# Side-chain changes in a nanobody designed against a TonB C-terminal domain-containing protein

Target, from an unclassified Phenylobacterium: MHTFLPQRTRAQQVRGEGTIECDVAAGGRLQNCAITDETPGGYGFGEAAMKLQSGRILDMARSKARPGQRVSMTAMFFPPYPAR

Starting nanobody (VHH): EVQLVESGGGLVQAGDSLRLSCTASGRISSNYVVAWFRQAPGKEREFVSVIRWSGSGTDYADSVRGRFSISADSAKNTVYLQMNSLKPEDTAVYYCAVSRSIPRGYSILIDADMHWGQGTQVTVSS

Predicted starting complex, target first:
Amino acid sequence: MHTFLPQRTRAQQVRGEGTIECDVAAGGRLQNCAITDETPGGYGFGEAAMKLQSGRILDMARSKARPGQRVSMTAMFFPPYPAR
Amino acid sequence: EVQLVESGGGLVQAGDSLRLSCTASGRISSNYVVAWFRQAPGKEREFVSVIRWSGSGTDYADSVRGRFSISADSAKNTVYLQMNSLKPEDTAVYYCAVSRSIPRGYSILIDADMHWGQGTQVTVSS
């Protein structure tokens, strides 16, 4: 699994999240996705969330989302914290 | 597919402590992360804490840092959330979720991929 995070974000071990909003097409396919949030800003979390999730197919048996709806999805990114 | 069951919630007074448990049904790889979320009535679900399944690597939301502590017992397939110095604003249904992580790299949780059970209610009276 590739994070799509910029090298500086990974080097600084920044924790964050990105949110996208997409249309749900037949069969659970995501279309017309847009980045709606990233926290913290300027670290590439929104674009990373987009690259991870755009074009994927939702498991409609597990999702409440239905074709014809628009859904919001958040990817949360946790750096590889060292053991204590 | 891993299913998670939350327990340990209850009604307590401000300043009290409470320990939540999250028990997994099935094997969880050491490359997985387990996270706690909470949702108060009328609010969006929010991140609380995360731990790598190996028991190393933890993080917390700022609102709970210093008061909550997350730990794992892999022999029992269980993650704990110790909640100290509880406040009324901690009142919520608490959920746990598990996700795969990239070995030796960032861990990624996608909310659309998480299994949301019934959760465990925590109510903190003033």

The site centred on the target strand from Val71 to Phe78, flanked by helical Leu52 and Gln53 and by the loop residues Arg15, Arg56 and Arg62. The binder's CDR3 ran alongside this strand, with Ser107, Leu109 and Asp111 making backbone hydrogen bonds to target Phe78, Met76 and Thr74, respectively. Numbering is sequential along each chain and follows no antibody scheme.

All structures and outcomes described here were computed, not measured. Each mutant was built from the best design so far, the incumbent, and compared with it. Changes always refer to the binder.

## R52V+D59N+R104E

R52V+D59N+R104E was strongly disfavored by the calculation. In CDR2, Asp59 had formed a salt bridge with target Arg15 and a hydrogen bond to target Tyr81, whereas neutral Asn59 only lay against target Phe78. Binder Val52 made no steady contact, and Glu104 in CDR3 newly engaged the target's N-terminal segment. The lost charge pair may have contributed, but its effect was not isolated.

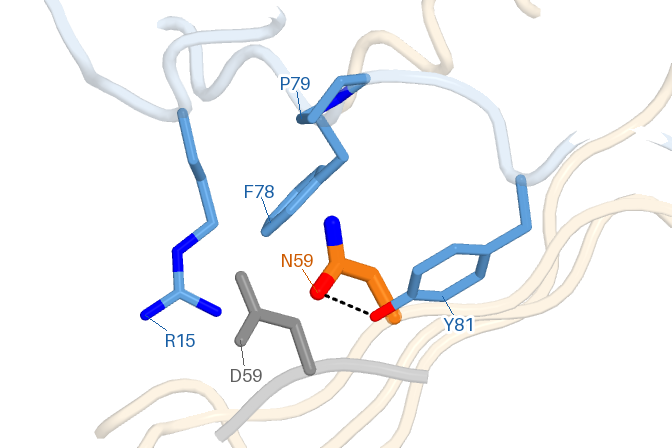
D59N beside target Arg15, Phe78 and Tyr81, with the old side chain in gray, the new one in orange and target residues in blue. Dashes in these pictures mark polar contacts in a single prediction; the discussion ignores those that don't recur across predictions.

## R52K+I108T+D113S

The calculation strongly disfavored R52K+I108T+D113S. Binder Thr108 still met target Leu52 and Phe77, but brought a hydroxyl to a hydrophobic patch. Binder Ser113 gave up the salt bridge to target Arg56, Lys52 reached target Phe78, and the pose shifted. Either CDR3 change could plausibly have been costly.

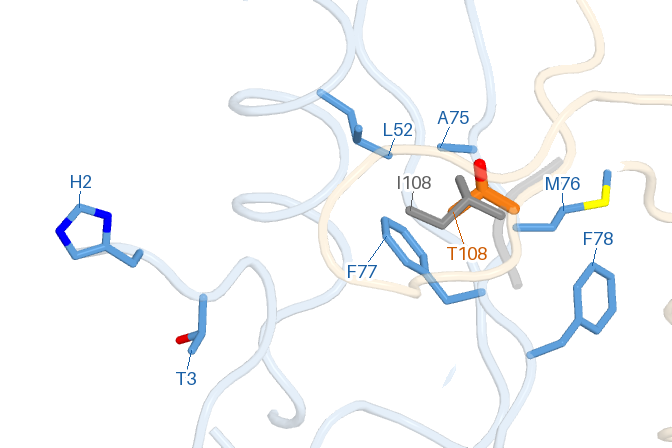
I108T with target Leu52, Ala75 and Phe77.

## T58P+Y106V+D111S

T58P+Y106V+D111S was neither favored nor disfavored, and the incumbent stayed. Binder Tyr106 had spread across the target's N-terminal segment and Phe77 to Pro80; in a shifted pose, valine touched only target Pro82. Binder Ser111 preserved the hydrogen bonds to target Thr74, and Pro58 in CDR2 had no steady partner. The tyrosine's broad footprint therefore appeared dispensable.

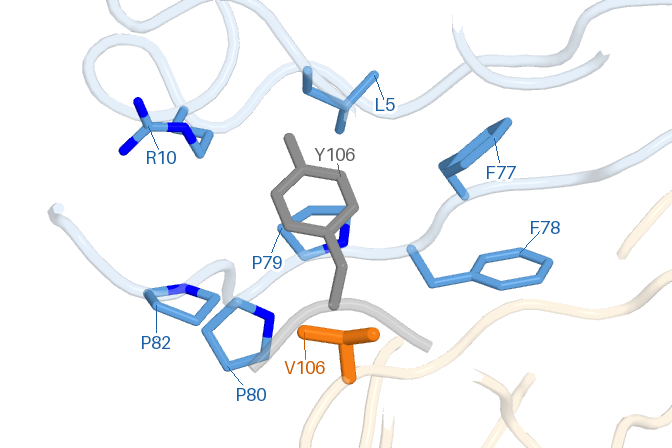
Y106V among target Leu5, Arg10, Phe77 and Pro82.

## V50I+G57P+S107Y

The calculation was indifferent to V50I+G57P+S107Y, which was not kept. In CDR2, Ile50 rested on target Phe78 as valine had, and Pro57 settled against target Pro80 and Tyr81. Binder Tyr107 retained the backbone bond to target Phe78, but its ring added no contact.

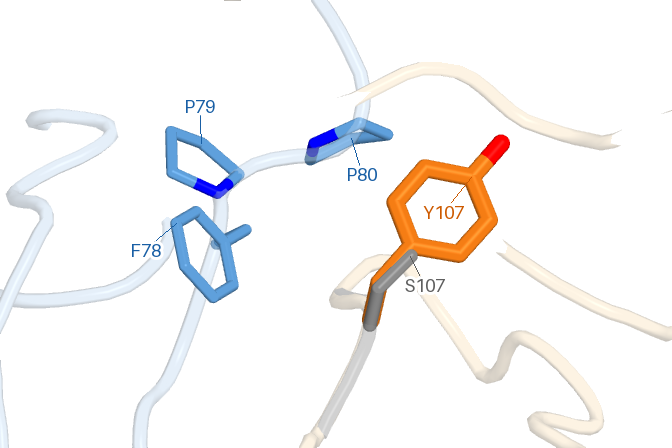
S107Y near target Phe78, Pro79 and Pro80.

## S56T+S107R+A112I

S56T+S107R+A112I was favored by the calculation and became the incumbent. Binder Arg107 kept the backbone bond to target Phe78, and now also packed against that residue and hydrogen-bonded to the backbone of target Pro79. Arginine suits such a spot because its long aliphatic stem ends in hydrogen-bond donors. Binder Ile112 offered target Met73 a larger hydrophobic partner than alanine, while the S56T change removed a contact with target Ala83. Either CDR3 change may have supplied the gain.

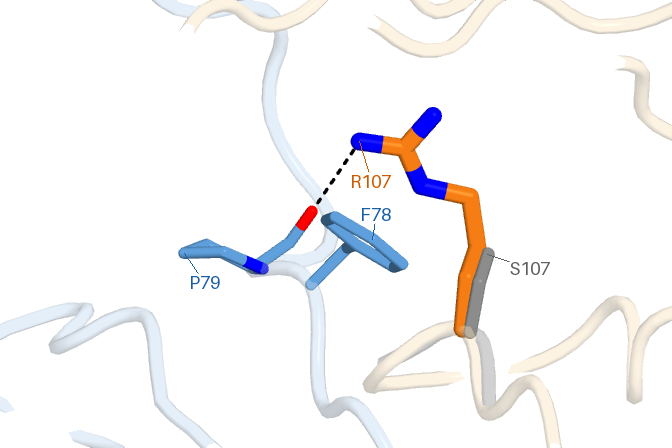
S107R beside target Phe78 and Pro79.

## Y106F+R107H+I110S

Against the new incumbent, Y106F+R107H+I110S was strongly disfavored. Binder Phe106 lacked tyrosine's hydrogen bonds to the backbone of target Thr9 and Val14, and His107 lost the bond to target Pro79. Binder Ser110 exchanged packing on target Gln53 and Ala75 for a hydrogen bond to that glutamine, which may have been poor compensation for the lost hydrophobic surface.

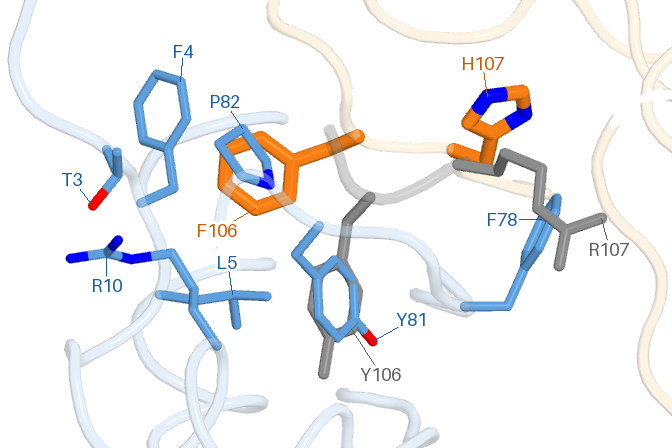
Y106F and R107H with target Leu5, Phe78, Tyr81 and Pro82.

## V50I+I108L+I112D

The mutant V50I+I108L+I112D was disfavored by a wide margin. Binder Ile50 stayed on target Phe78, and Leu108 added target Ala75 to its contacts. Binder Asp112, however, left target Met73 and found no firm alternative, while Tyr106 in the same loop lost part of its footprint. Replacing the methionine's hydrophobic partner with a carboxylate seemed the likeliest cost.

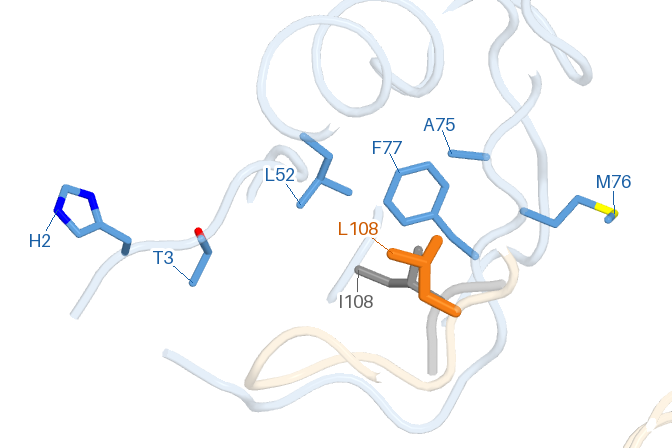
I108L near target Leu52, Ala75 and Phe77.

## D59Y+I112L+D113R

The calculation heavily disfavored D59Y+I112L+D113R. Binder Leu112 still covered target Met73, but the two aspartates' salt bridges to target Arg15 and Arg56 were gone. Binder Tyr59 instead leaned on target Arg15, Phe78 and Pro79. Binder Arg113 found no steady partner, perhaps because its positive charge was repelled by target Arg56.

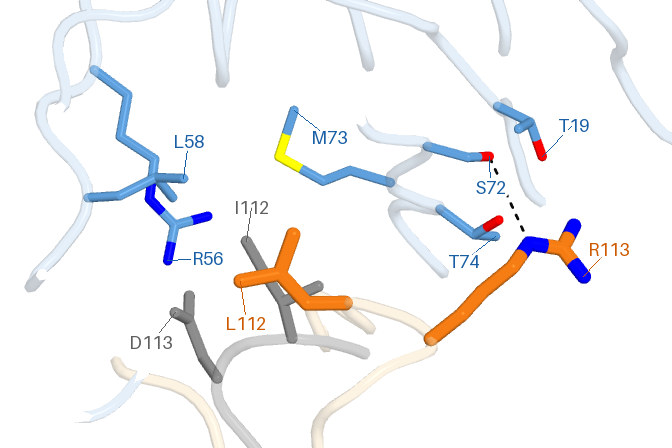
I112L and D113R with target Arg56, Leu58 and Met73.

## R104F+Y106P+L109Q

R104F+Y106P+L109Q was also strongly disfavored. The model could not place this mutant reliably, so contacts could not explain the result. Proline may have constrained CDR3 just before its paired strand, and glutamine put a polar group where binder Leu109 had lain against target Phe78.

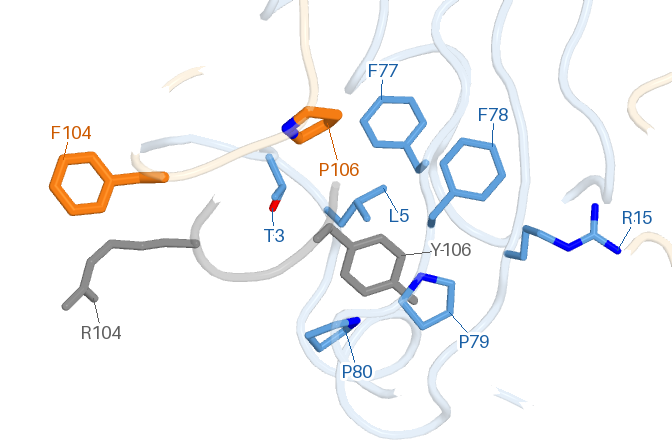
Y106P and R104F, laid onto the earlier design's pose, near target Thr3, Leu5, Phe77 and Phe78.

## V33L+Y106I+M114L

The calculation favored V33L+Y106I+M114L, and all three changes were carried forward. Binder Ile106 abandoned tyrosine's broad network for nonpolar contacts with target Met1, Tyr81 and Pro82. Further along CDR3, Leu109 regained packing on target Met76 and Ile110 reached target Leu52. Neither Leu33 in CDR1 nor Leu114 in CDR3 contacted the target steadily. The loop may have seated better as a whole, although no single change could be credited.

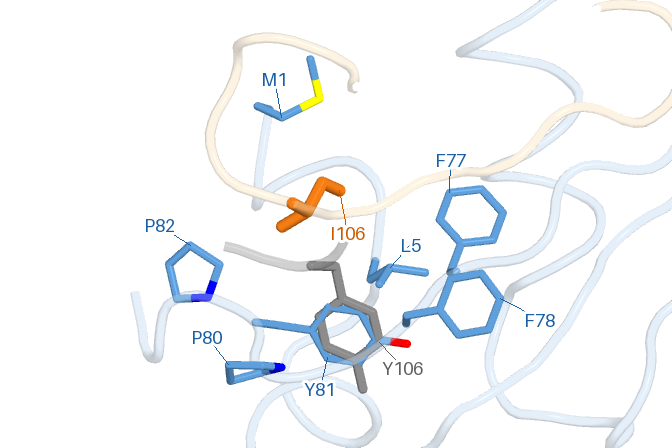
Y106I among target Met1, Phe77, Tyr81 and Pro82.

## D59T+I108W+I112D

D59T+I108W+I112D was strongly disfavored relative to this incumbent. Binder Thr59 lost the salt bridge to target Arg15 but bonded to the backbone of target Pro79. Binder Trp108 met only target Leu52 and Phe77, so its bulk brought no new partner. Binder Asp112 hydrogen-bonded to target Ser63 while holding a charge against nonpolar target Met73, probably a poor match.

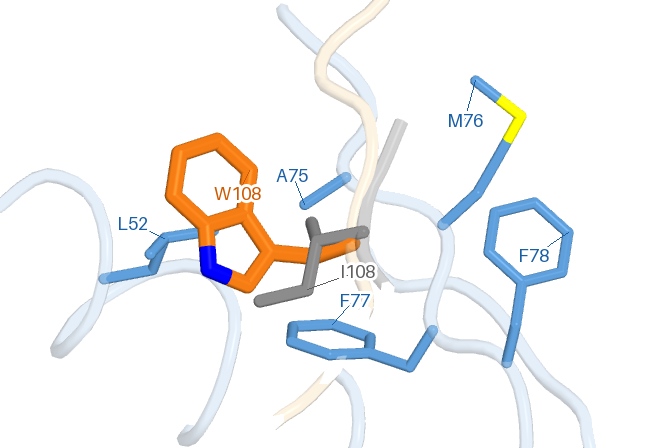
I108W beside target Leu52, Ala75 and Phe77.

## V50I+I106K+R107A

The calculation disfavored V50I+I106K+R107A by a large margin. Binder Ile50 remained on target Phe78, but CDR3 slipped by one residue. Binder Lys106 took over the backbone bond to target Phe78, Ala107 moved onto target Leu52 and Phe77, and Ile108 paired with target Met76. This register left only a methyl group on the patch that isoleucine had covered, a plausible source of the penalty.

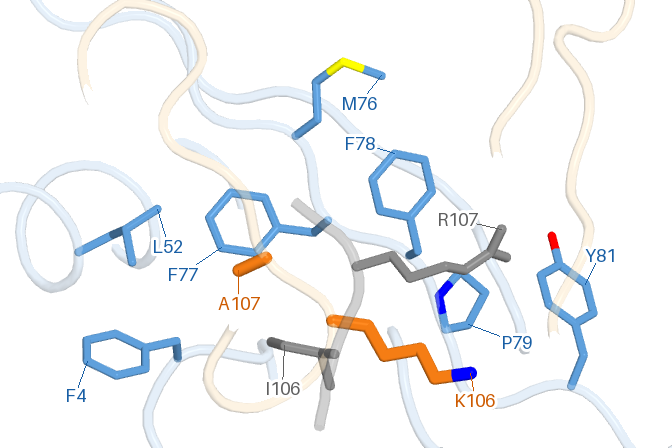
I106K and R107A with target Leu52, Met76, Phe77 and Phe78.

## R104Y+I106V+I110V

R104Y+I106V+I110V came out about level with the incumbent, which was retained. Binder Val106 kept target Tyr81 and Pro82, and Val110 kept target Gln53 and Ala75 while losing target Leu52. Binder Tyr104 merely grazed target His2. Smaller branched hydrophobes thus seemed adequate at positions 106 and 110.

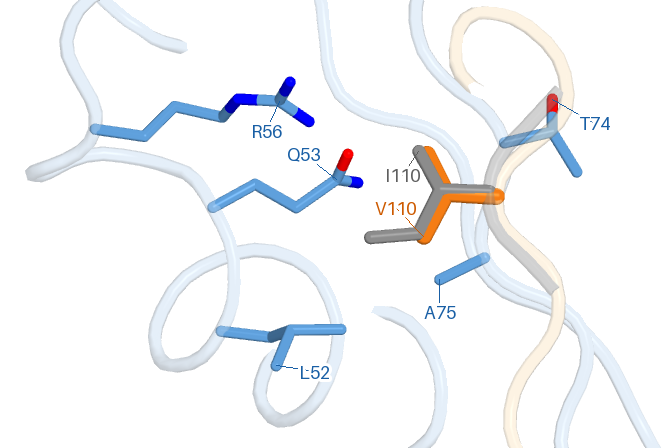
I110V near target Leu52, Gln53 and Ala75.

## I106S+I108L+I112V

The calculation showed no clear preference for I106S+I108L+I112V, so it was set aside. Binder Ser106 had no lasting contact, but Leu108 covered target Leu52, Ala75 and Phe77, and Val112 stayed on target Met73. Binder Arg107 gained a hydrogen bond to the backbone of target Phe78. Packing at position 106 was apparently either nonessential or offset by these gains.

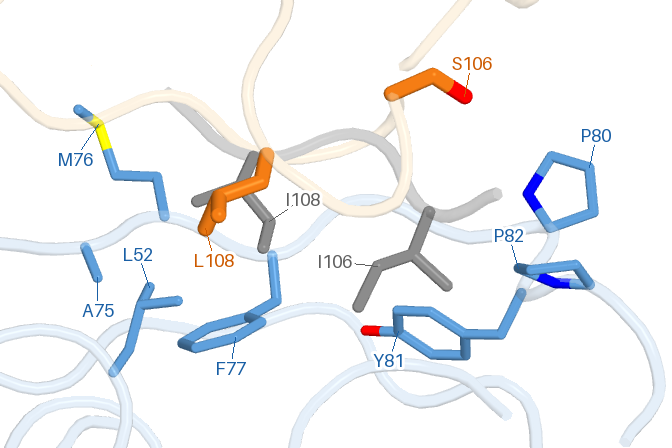
I108L and I106S with target Leu52, Phe77, Tyr81 and Pro82.

## V50Y+R104M+D113Y

V50Y+R104M+D113Y was heavily disfavored by the calculation. No dependable binding geometry emerged, leaving any explanation tentative. Binder Arg104 had only brushed target Met1, so suspicion fell on the tyrosines: one removed the acidic partner of target Arg56, and the other may have crowded target Phe78.

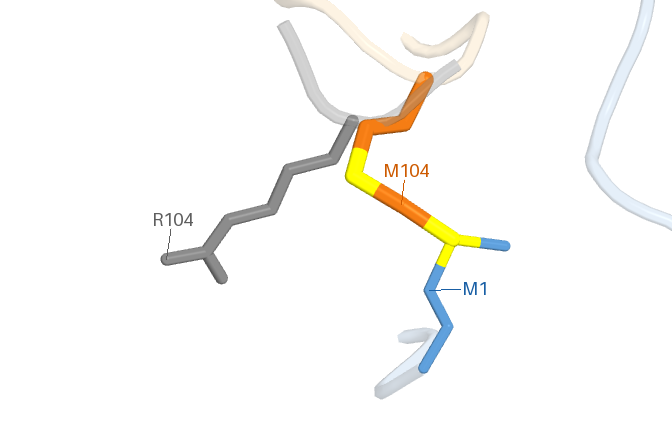
R104M with target Met1.

## D59Q+R107L+D111S

D59Q+R107L+D111S was roughly neutral in the calculation and was not adopted. Binder Gln59 lost the salt bridge to target Arg15 but bonded to the backbone of target Pro79, a contact that the R107L change gave up. Binder Leu107 and Ser111 preserved the backbone pairing with target Phe78 and Thr74. The charge at binder position 59 was therefore replaceable, at least in this combination.

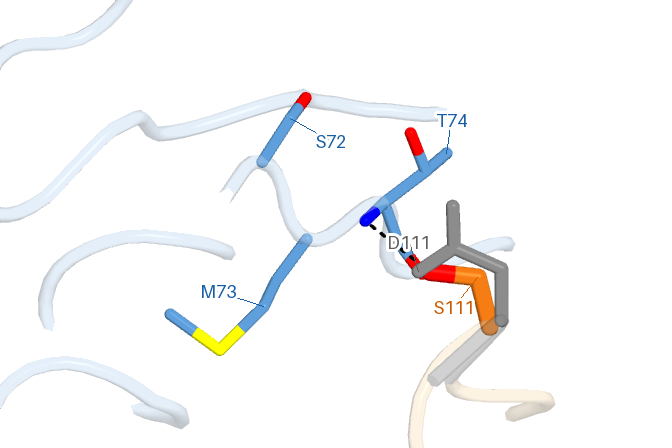
D111S beside target Ser72, Met73 and Thr74.

## R104Y+L109D+I110T

The calculation strongly disfavored R104Y+L109D+I110T. Binder Leu109 had paired with target Met76 and packed against it and target Phe78; in a shifted pose, aspartate instead formed a salt bridge with target Arg56. Binder Thr110 lost steady contact and Arg107 left target Phe78, although Tyr104 gained target His2, Thr3 and Pro82. The polar pair probably pulled CDR3 out of its original register.

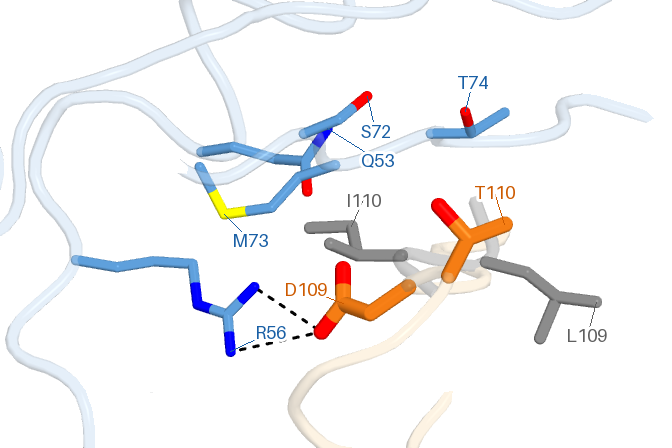
L109D and I110T near target Gln53, Arg56 and Thr74, with the old binder laid onto the new pose.

## R107L+I108L+I112W

R107L+I108L+I112W was disfavored by the calculation. Both leucines kept their predecessors' packing, though binder position 107 lost its bond to target Pro79. Binder Trp112 reached beyond target Met73 to target Leu30, Leu58, Val71 and Ser72, while Ile110 moved off target Gln53 and Ala75. The large ring may have won its contacts at the expense of neighbouring ones.

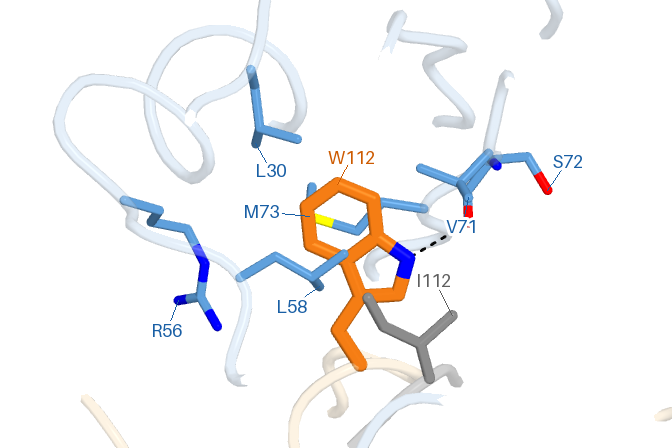
I112W among target Leu30, Leu58, Val71 and Met73.

## The resulting design and what the target asks of a binder

The best design carried S56T+S107R+A112I and V33L+Y106I+M114L. It was favored over the starting nanobody, and its interface was predicted with confidence.

Final sequence: EVQLVESGGGLVQAGDSLRLSCTASGRISSNYLVAWFRQAPGKEREFVSVIRWSGTGTDYADSVRGRFSISADSAKNTVYLQMNSLKPEDTAVYYCAVSRSIPRGIRILIDIDLHWGQGTQVTVSS

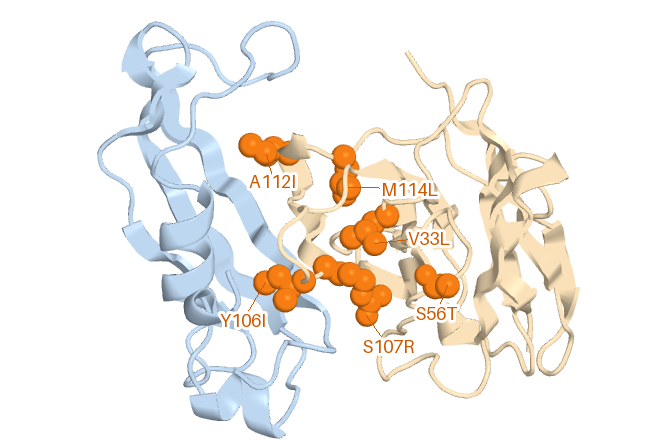
The final complex, with the target in pale blue, the binder in pale orange and side chains that differ from the start as orange spheres.

The predictions favored a CDR3 whose backbone at positions 107, 109 and 111 paired with target Phe78, Met76 and Thr74, supported by medium-sized aliphatic side chains. These were isoleucine or leucine at 108 for target Leu52 and Phe77, leucine at 109 for target Met76 and Phe78, isoleucine or valine at 110 for target Gln53 and Ala75, and isoleucine or valine at 112 for target Met73. Binder Phe37, Phe47 and Val50 completed the cover over target Met76 and Phe78.

Around this core, the preferred binder had Ile106 and Arg107, although valine or serine at 106, leucine at 107 and serine at 111 appeared in neutral mutants. Every mutant that removed binder Asp113, the partner of target Arg56, was strongly disfavored. Binder Asp59 suited target Arg15, and glutamine was its only replacement in a neutral mutant.

The predictions argued against polar or charged residues at binder positions 108, 109, 110 and 112, tryptophan at 108 or 112, and changes that moved the strand out of register. Because the changes always came in groups, these preferences remain inferences from patterns across the mutants.